# Designing a minibinder against ribosomal protein bS6

The target was bS6, a protein of the small ribosomal subunit, from a Planctomycetota bacterium.

Target sequence: MADLMPELRGDIEPKPRLYEGMFIVDINRVGTDDRSVKRAVHSLLEKHGAKVLVSTRWAEREFCYPIKKQTRGIYHLVYFECKPEKIAEIKRDCYLSGDILRVMMLRVKRVPDKVALPDGGSLELDKERTTI

The site lay mainly on the target's strands. M22, I24, Y75, M104 and L106 offered a largely nonpolar surface, bordered by the charged E20, K91, R102, R107 and K109, with Y65 on a nearby loop. The binder was a helical protein of 68 residues.

Starting sequence: GLLARLSARFRVDLEEYVERAAKQGMDREDARENVRDIVEFAGLPFDEEQIEEVVDQLMEEIERRARQ

Modelled complex:
């Protein structure tokens, strides 16, 4: 994936890469309203210079197993650009924050037009949804 | 094995990632990091050794499919 993109080889400093992030937000600490969830997630990303391209609520779900004694949380989906060396720092901040129960950040080639929902439907992604 | 104990939905998501990574010729370390994040994100009651075993199995499958 990354090996096929010319910008990966053209610079001394690593160039920003595109990531898909799934954040499980602690609703007891953050609340469930969209503004509060986005603020909690975006502040962690933007602190490290990440550029948020898409930010949307994916689902509110019960966990298969408790996470930090919570049985339910909000899954917030983000696509963002970030220098690869910052990913570990963001994960560390999420771990220490208490607002984020769990996070997954995957390198990806592009922002998809839509993503699957846990109930079998799909969610259309609007790139104009990059702002808070 | 451990993979068989995963929910059907999670196994579908893993299979889709494995296929995508193999076809795209993803760098091995990037693919391993992604696979580890996916497995850990699932929040399964696995210890570190079990997680590593699952990650190893998925990486072997990615590499096998990449040779096809």

Initially the binder relied on helix 3. Its F41 lay against target M22, I24, Y75 and R102 through M104, and its I38 against M104 and L106. Binder N34 hydrogen-bonded to the backbone of target R107, while D30 and D37 formed salt bridges with target R107 and K91, respectively. Just beyond the helix, L44 and P45 rested on target Y65.

All structures and binding outcomes here came from computation, and none was measured.

## The loop after helix 1

Round 1 introduced R11G, and predicted affinity rose. In this binder loop, arginine had made no lasting target contact, and glycine only grazed target R61. The binder shifted, however, and formed contacts elsewhere: its R9 met target Y65, its R20 met P112, and its Q24 hydrogen-bonded to the backbone of K109. Glycine allows backbone angles that other residues disfavor, which may have let the binder settle differently. This variant became the running best.

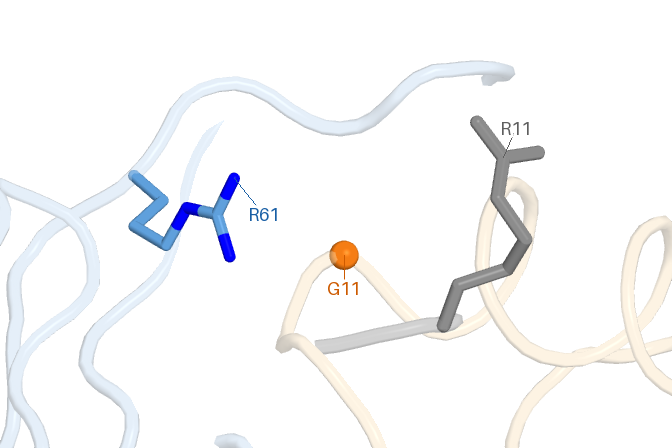
R11G near target R61, with the old binder laid onto the new pose, the old side chain in gray, the new residue in orange and the target's residues in blue. Throughout, dashed lines are the polar contacts of just the one model drawn; the text counts only contacts that most of the models share.

## Helices 2 and 3 along the target's strands

In round 2, D30E brought a large predicted loss. Binder D30, on helix 3, had formed a salt bridge with target R17 in the running best, whereas the variant could not be placed confidently on the target. Glutamate keeps the charge but adds a methylene group, so reach or local geometry probably mattered here.

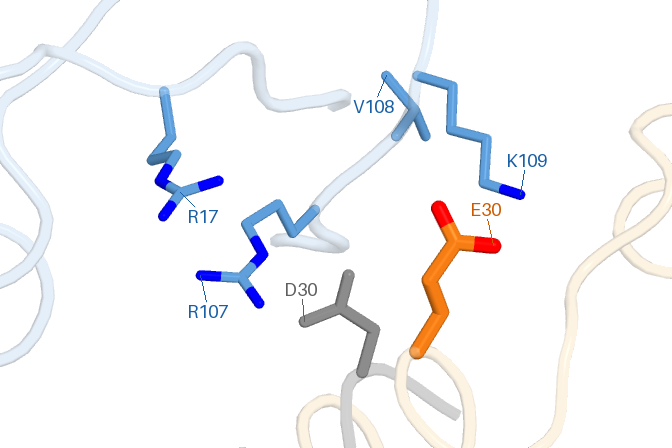
D30E with target R17, R107, V108 and K109.

Round 3 paired K23Y/N34H, which came out far behind in the prediction. Binder K23, on helix 2, had only brushed target R110, while N34 had both rested on L106 and bonded to the R107 backbone. No reliable binding arrangement emerged. A histidine ring might not reproduce the bond of a compact amide, but either substitution could have been responsible.

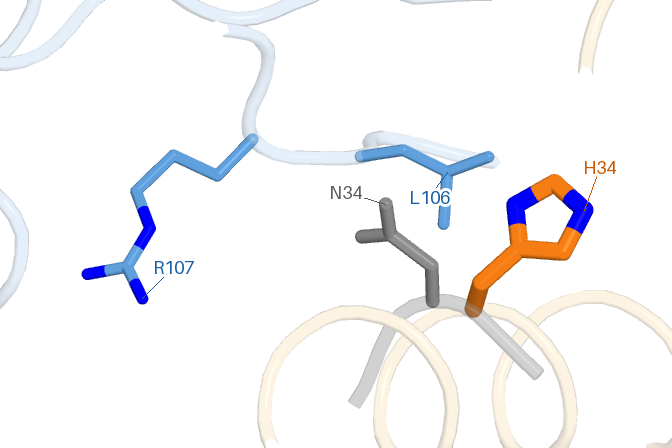
N34H beside target L106 and R107.

With R20Q/Q24F/F41Y in round 4, predicted affinity fell sharply. The binder's position became uncertain after changes to three well-connected residues. Its R20 had formed a salt bridge with target E20, which neutral glutamine cannot do. Its Q24 had bonded to the K109 backbone, and a phenylalanine side chain has no polar group for that job. At F41, tyrosine added a hydroxyl to a ring in mostly nonpolar surroundings. Each was a plausible cost, and the round could not separate them.

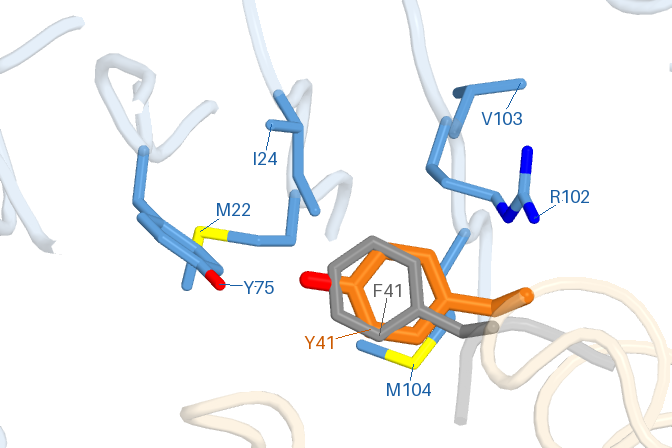
F41Y among target M22, I24, Y75, R102, V103 and M104.

Round 5 tested R20W/N34Y, again a large predicted loss. Aromatic rings replaced the binder arginine that had paired with target E20 and the asparagine that had bonded to the R107 backbone, and the model found no convincing complex. Larger side chains can bury more surface, but these may have sacrificed polar contacts that depend on charge and direction.

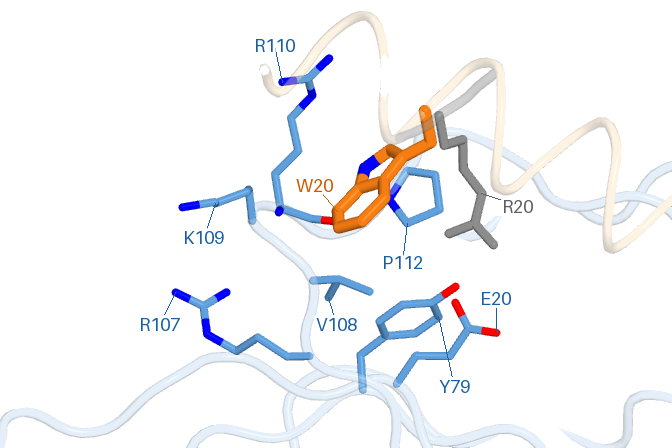
R20W laid onto the earlier pose, near target E20, Y79, R107 through R110 and P112.

## Helix 1 and the margins of the site

The F10Y/K23Y/R65L variant of round 6 came out behind in the prediction. Binder F10, on helix 1, had packed against target M104, but the more polar tyrosine kept no stable contact. Binder Y23 grazed target R110 as lysine had, and position 65, on helix 4, stayed clear of the target with either side chain. Binder D30 gained a salt bridge with target R107. The lost packing may have contributed, though the effect of F10Y was not isolated.

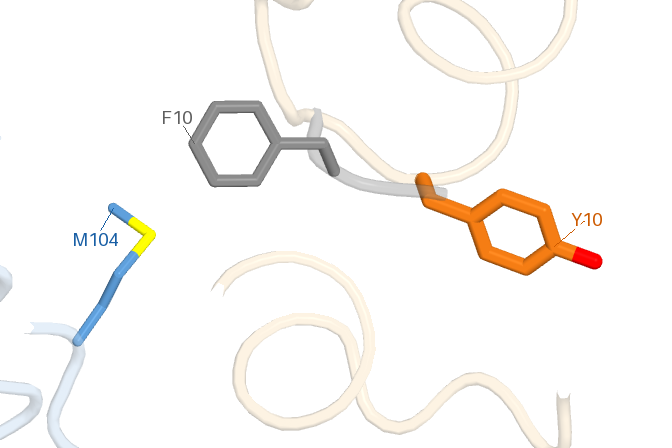
F10Y beside target M104.

Predicted affinity dropped steeply in round 7, with G11W/N34Y. The binder's loop glycine, which had just reached target R61, became the bulkiest residue, and the amide facing target L106 and R107 became a ring. No dependable pose resulted. Reduced loop freedom, crowding at position 34, or both could have explained it.

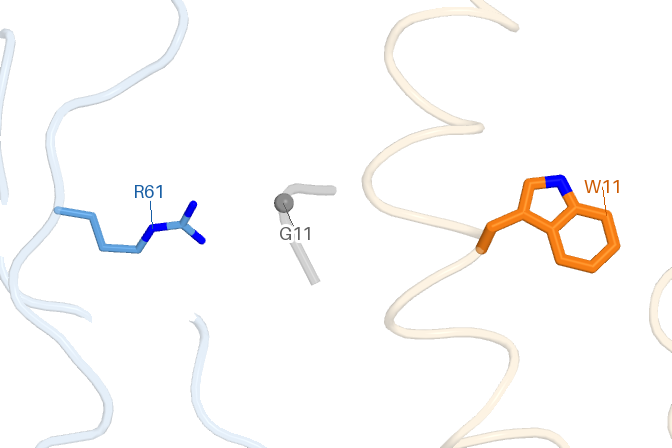
G11W laid onto the earlier pose, near target R61.

## The polar and nonpolar stretches of the main contact face

Round 8 combined D30F/N34M and produced a large predicted loss. Both binder side chains became hydrophobic, removing the charge that had paired with target R17 and the amide that had bonded to the R107 backbone. Methionine could in principle have packed against target L106, but the binder had no well-defined placement. This stretch appeared to need polar partners.

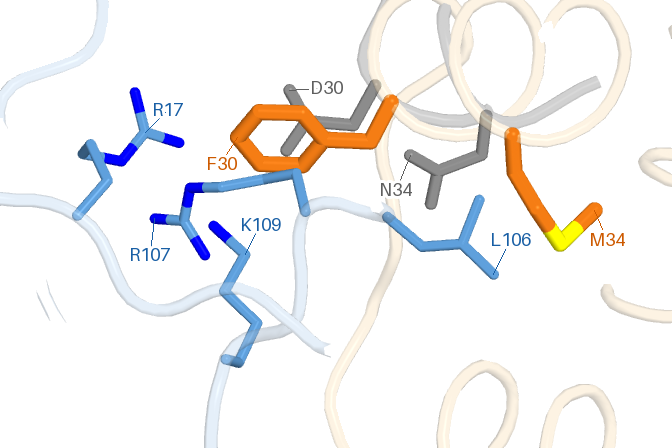
D30F/N34M laid onto the earlier pose, with target R17, L106, R107 and K109.

In round 9, K23Y was tested alone, and predicted affinity fell. Lysine's marginal contact with target R110 disappeared, as did the packing of binder R9 on target Y65. Those small changes explained little, but the result showed that K23Y could have contributed to the predicted losses in rounds 3 and 6.

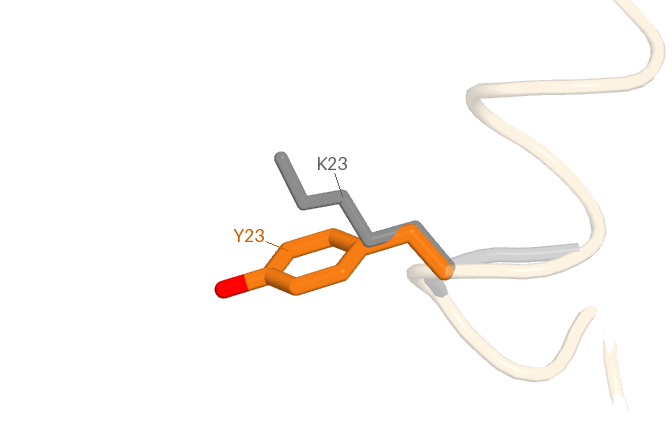
K23Y with the old binder laid onto the new pose and no target residue close enough to be drawn.

E40V/F41V, in round 10, finished far behind in the prediction. Binder E40 had hydrogen-bonded to target Y95, and F41 had spanned the patch around M22, I24, Y75 and M104. With the valines, the complex could not be modelled with confidence. Valine is probably too short to fill the ring's space, has no side-chain hydrogen-bonding group, and is relatively poor at supporting a helix.

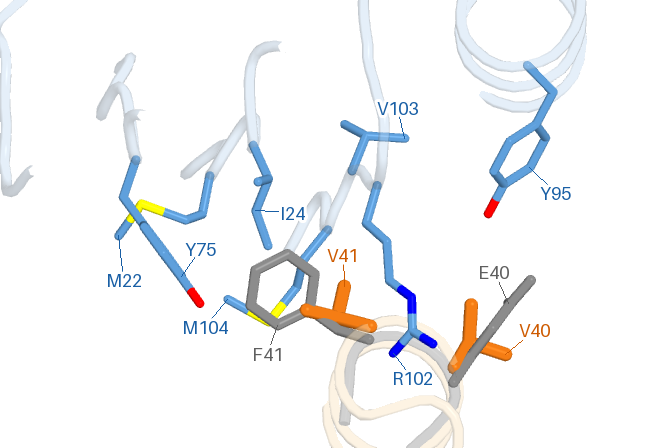
E40V/F41V laid onto the earlier pose, with target M22, I24, Y75, Y95 and R102 through M104.

Round 11 made N34R/A42Q, and predicted affinity fell a long way. Binder N34 had bonded to the target's R107 backbone, and the backbone of A42 to target Y65. The variant lacked a credible pose. Arginine brought length and positive charge next to target R107, while glutamine might have crowded the end of helix 3.

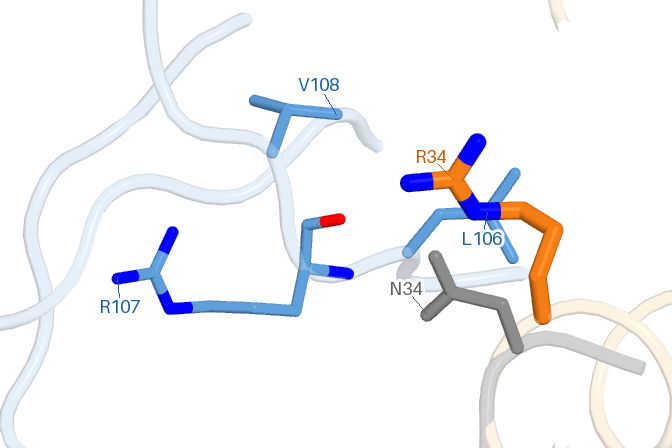
N34R laid onto the earlier pose, beside target L106, R107 and V108.

Round 12 introduced G1S/A8S/I38K and gave a large predicted gain. Binder positions 1 and 8 had no persistent target contact before or after. I38 had packed against target M104 and L106, and lysine retained only M104, presumably through the hydrocarbon part of its side chain.

Elsewhere, the backbones of binder Q24 and G25 bonded to target K109, and binder M26 packed on R107. Meanwhile the contacts of binder R9 with Y65 and R20 with P112 were lost, along with Q24's earlier bond to the K109 backbone. A better seating of the loop after helix 2 may have helped, but no single substitution could be credited. All three were carried forward with R11G as the running best.

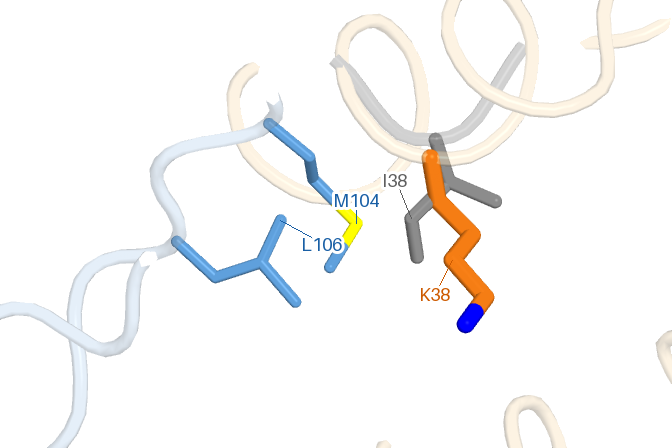
I38K beside target M104 and L106.

## Helix 2 and its adjoining loop

In round 13, K23Y/D30E came out far behind in the prediction. Binder K23 now had no regular target contact, and D30 formed a salt bridge with target R107. The variant's placement was unresolved. The longer acid may have fitted poorly, as suspected in round 2, but K23Y was also present.

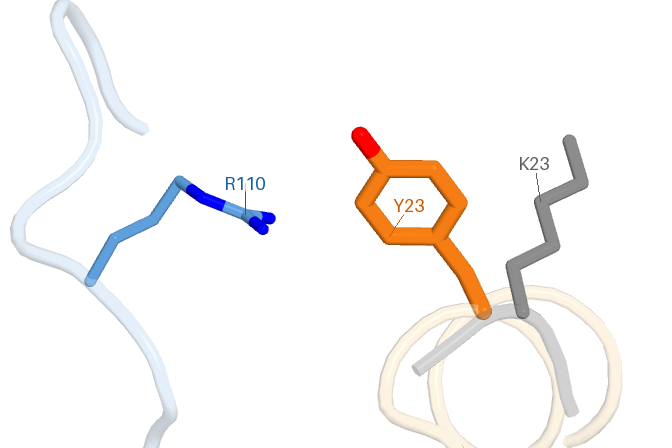
K23Y laid onto the earlier pose, near target R110.

A large predicted loss followed F10Y/K23Y/N34H in round 14. Binder F10 had only skimmed target C64 and Y65, and K23 had been out of contact, whereas N34 still engaged L106 and the R107 backbone. The model settled on no trustworthy arrangement. N34H altered the clearest contact, although that did not establish it as the cause.

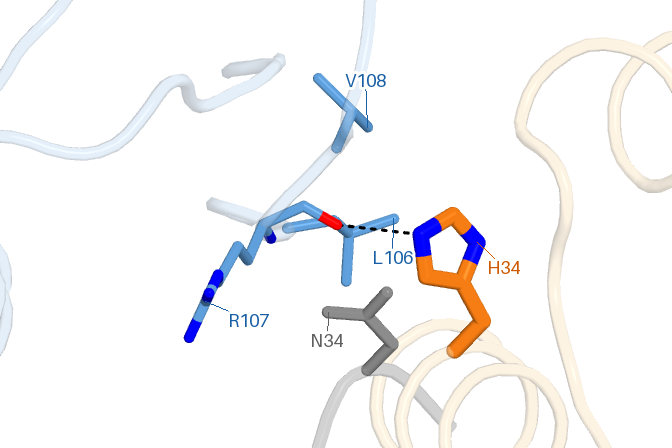
N34H with target L106, R107 and V108.

Round 15 tried K23Y/E48D, and predicted affinity fell steeply. Neither binder K23 nor E48, on helix 4, had held a target contact, yet the variant had no secure pose. Aspartate favors helices less than glutamate does, but the contacts offered no explanation.

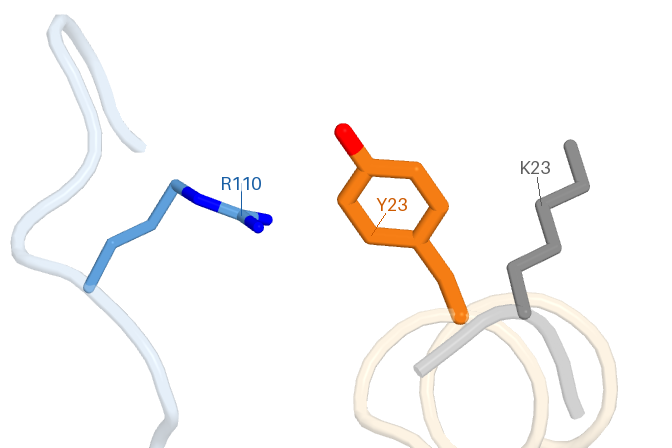
K23Y, from K23Y/E48D, laid onto the earlier pose near target R110.

Round 16 applied K23Y alone to this running best, with a large predicted loss. Although the lysine had made no sustained target contact, tyrosine left the binder's position in doubt. An indirect effect on helix 2 or the following loop was possible. Since this substitution sufficed by itself, rounds 13 to 15 said little about its companions.

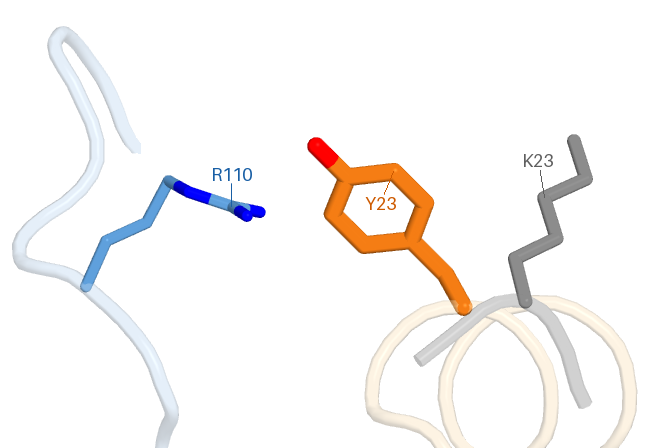
K23Y alone, laid onto the earlier pose near target R110.

With M26L/A42V in round 17, predicted affinity rose. In the binder loop, methionine had packed on target R107, and leucine reached both R107 and K109, probably against their hydrocarbon stems. Binder position 42 barely reached target R102 as either alanine or valine. Binder Q24 gained packing on target V108 and lost its backbone bond to K109. The contacts suggested a role for leucine, though it was not tested alone. Both substitutions were kept.

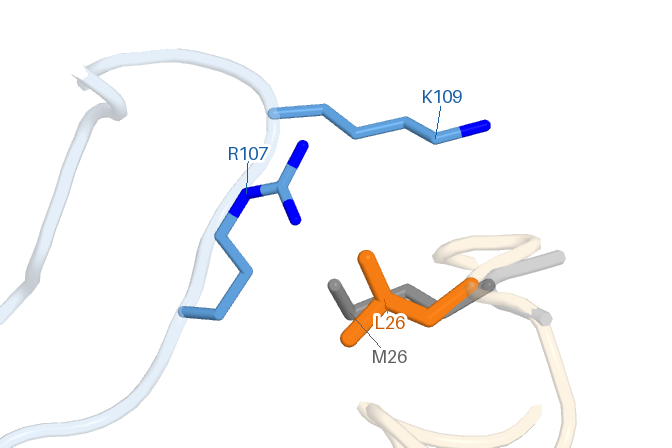
M26L beside target R107 and K109.

## The interface as a whole

The round 17 design, G1S/A8S/R11G/M26L/I38K/A42V relative to the start, was the best overall. It had a confidently modelled interface and came out far ahead of the starting design in the prediction.

Final sequence: SLLARLSSRFGVDLEEYVERAAKQGLDREDARENVRDKVEFVGLPFDEEQIEEVVDQLMEEIERRARQ

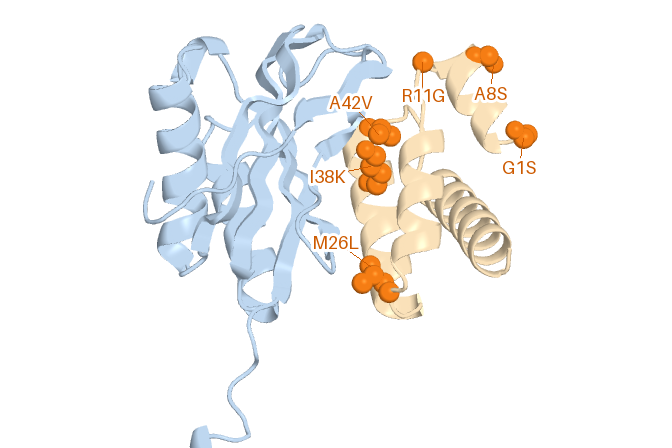
The whole final complex, with the target pale blue, the binder pale orange and side chains that differ from the start as orange spheres.

The predictions favored a binder whose helix 3 placed phenylalanine at 41 on the target's M22, I24, Y75 and M104 patch, and a compact amide at 34 against L106 and the R107 backbone. Neither position was changed alone, but every variant that altered one fell far behind in the prediction. An acid at 37 paired with target K91 and bonded to the M105 backbone, while lysine at 38 supplied packing on M104.

Around this core, the favored design had binder E16 against target A116, R20 paired with target E20, and P45 on target Y65. Binder Q24, G25 and the hydrophobic L26 engaged target R107 through K109. The predictions also preferred glycine to arginine at binder position 11. They argued most directly against glutamate at 30 and tyrosine at 23, and more tentatively against replacing the polar contacts at 20, 24, 30 and 34 with bulky or nonpolar side chains.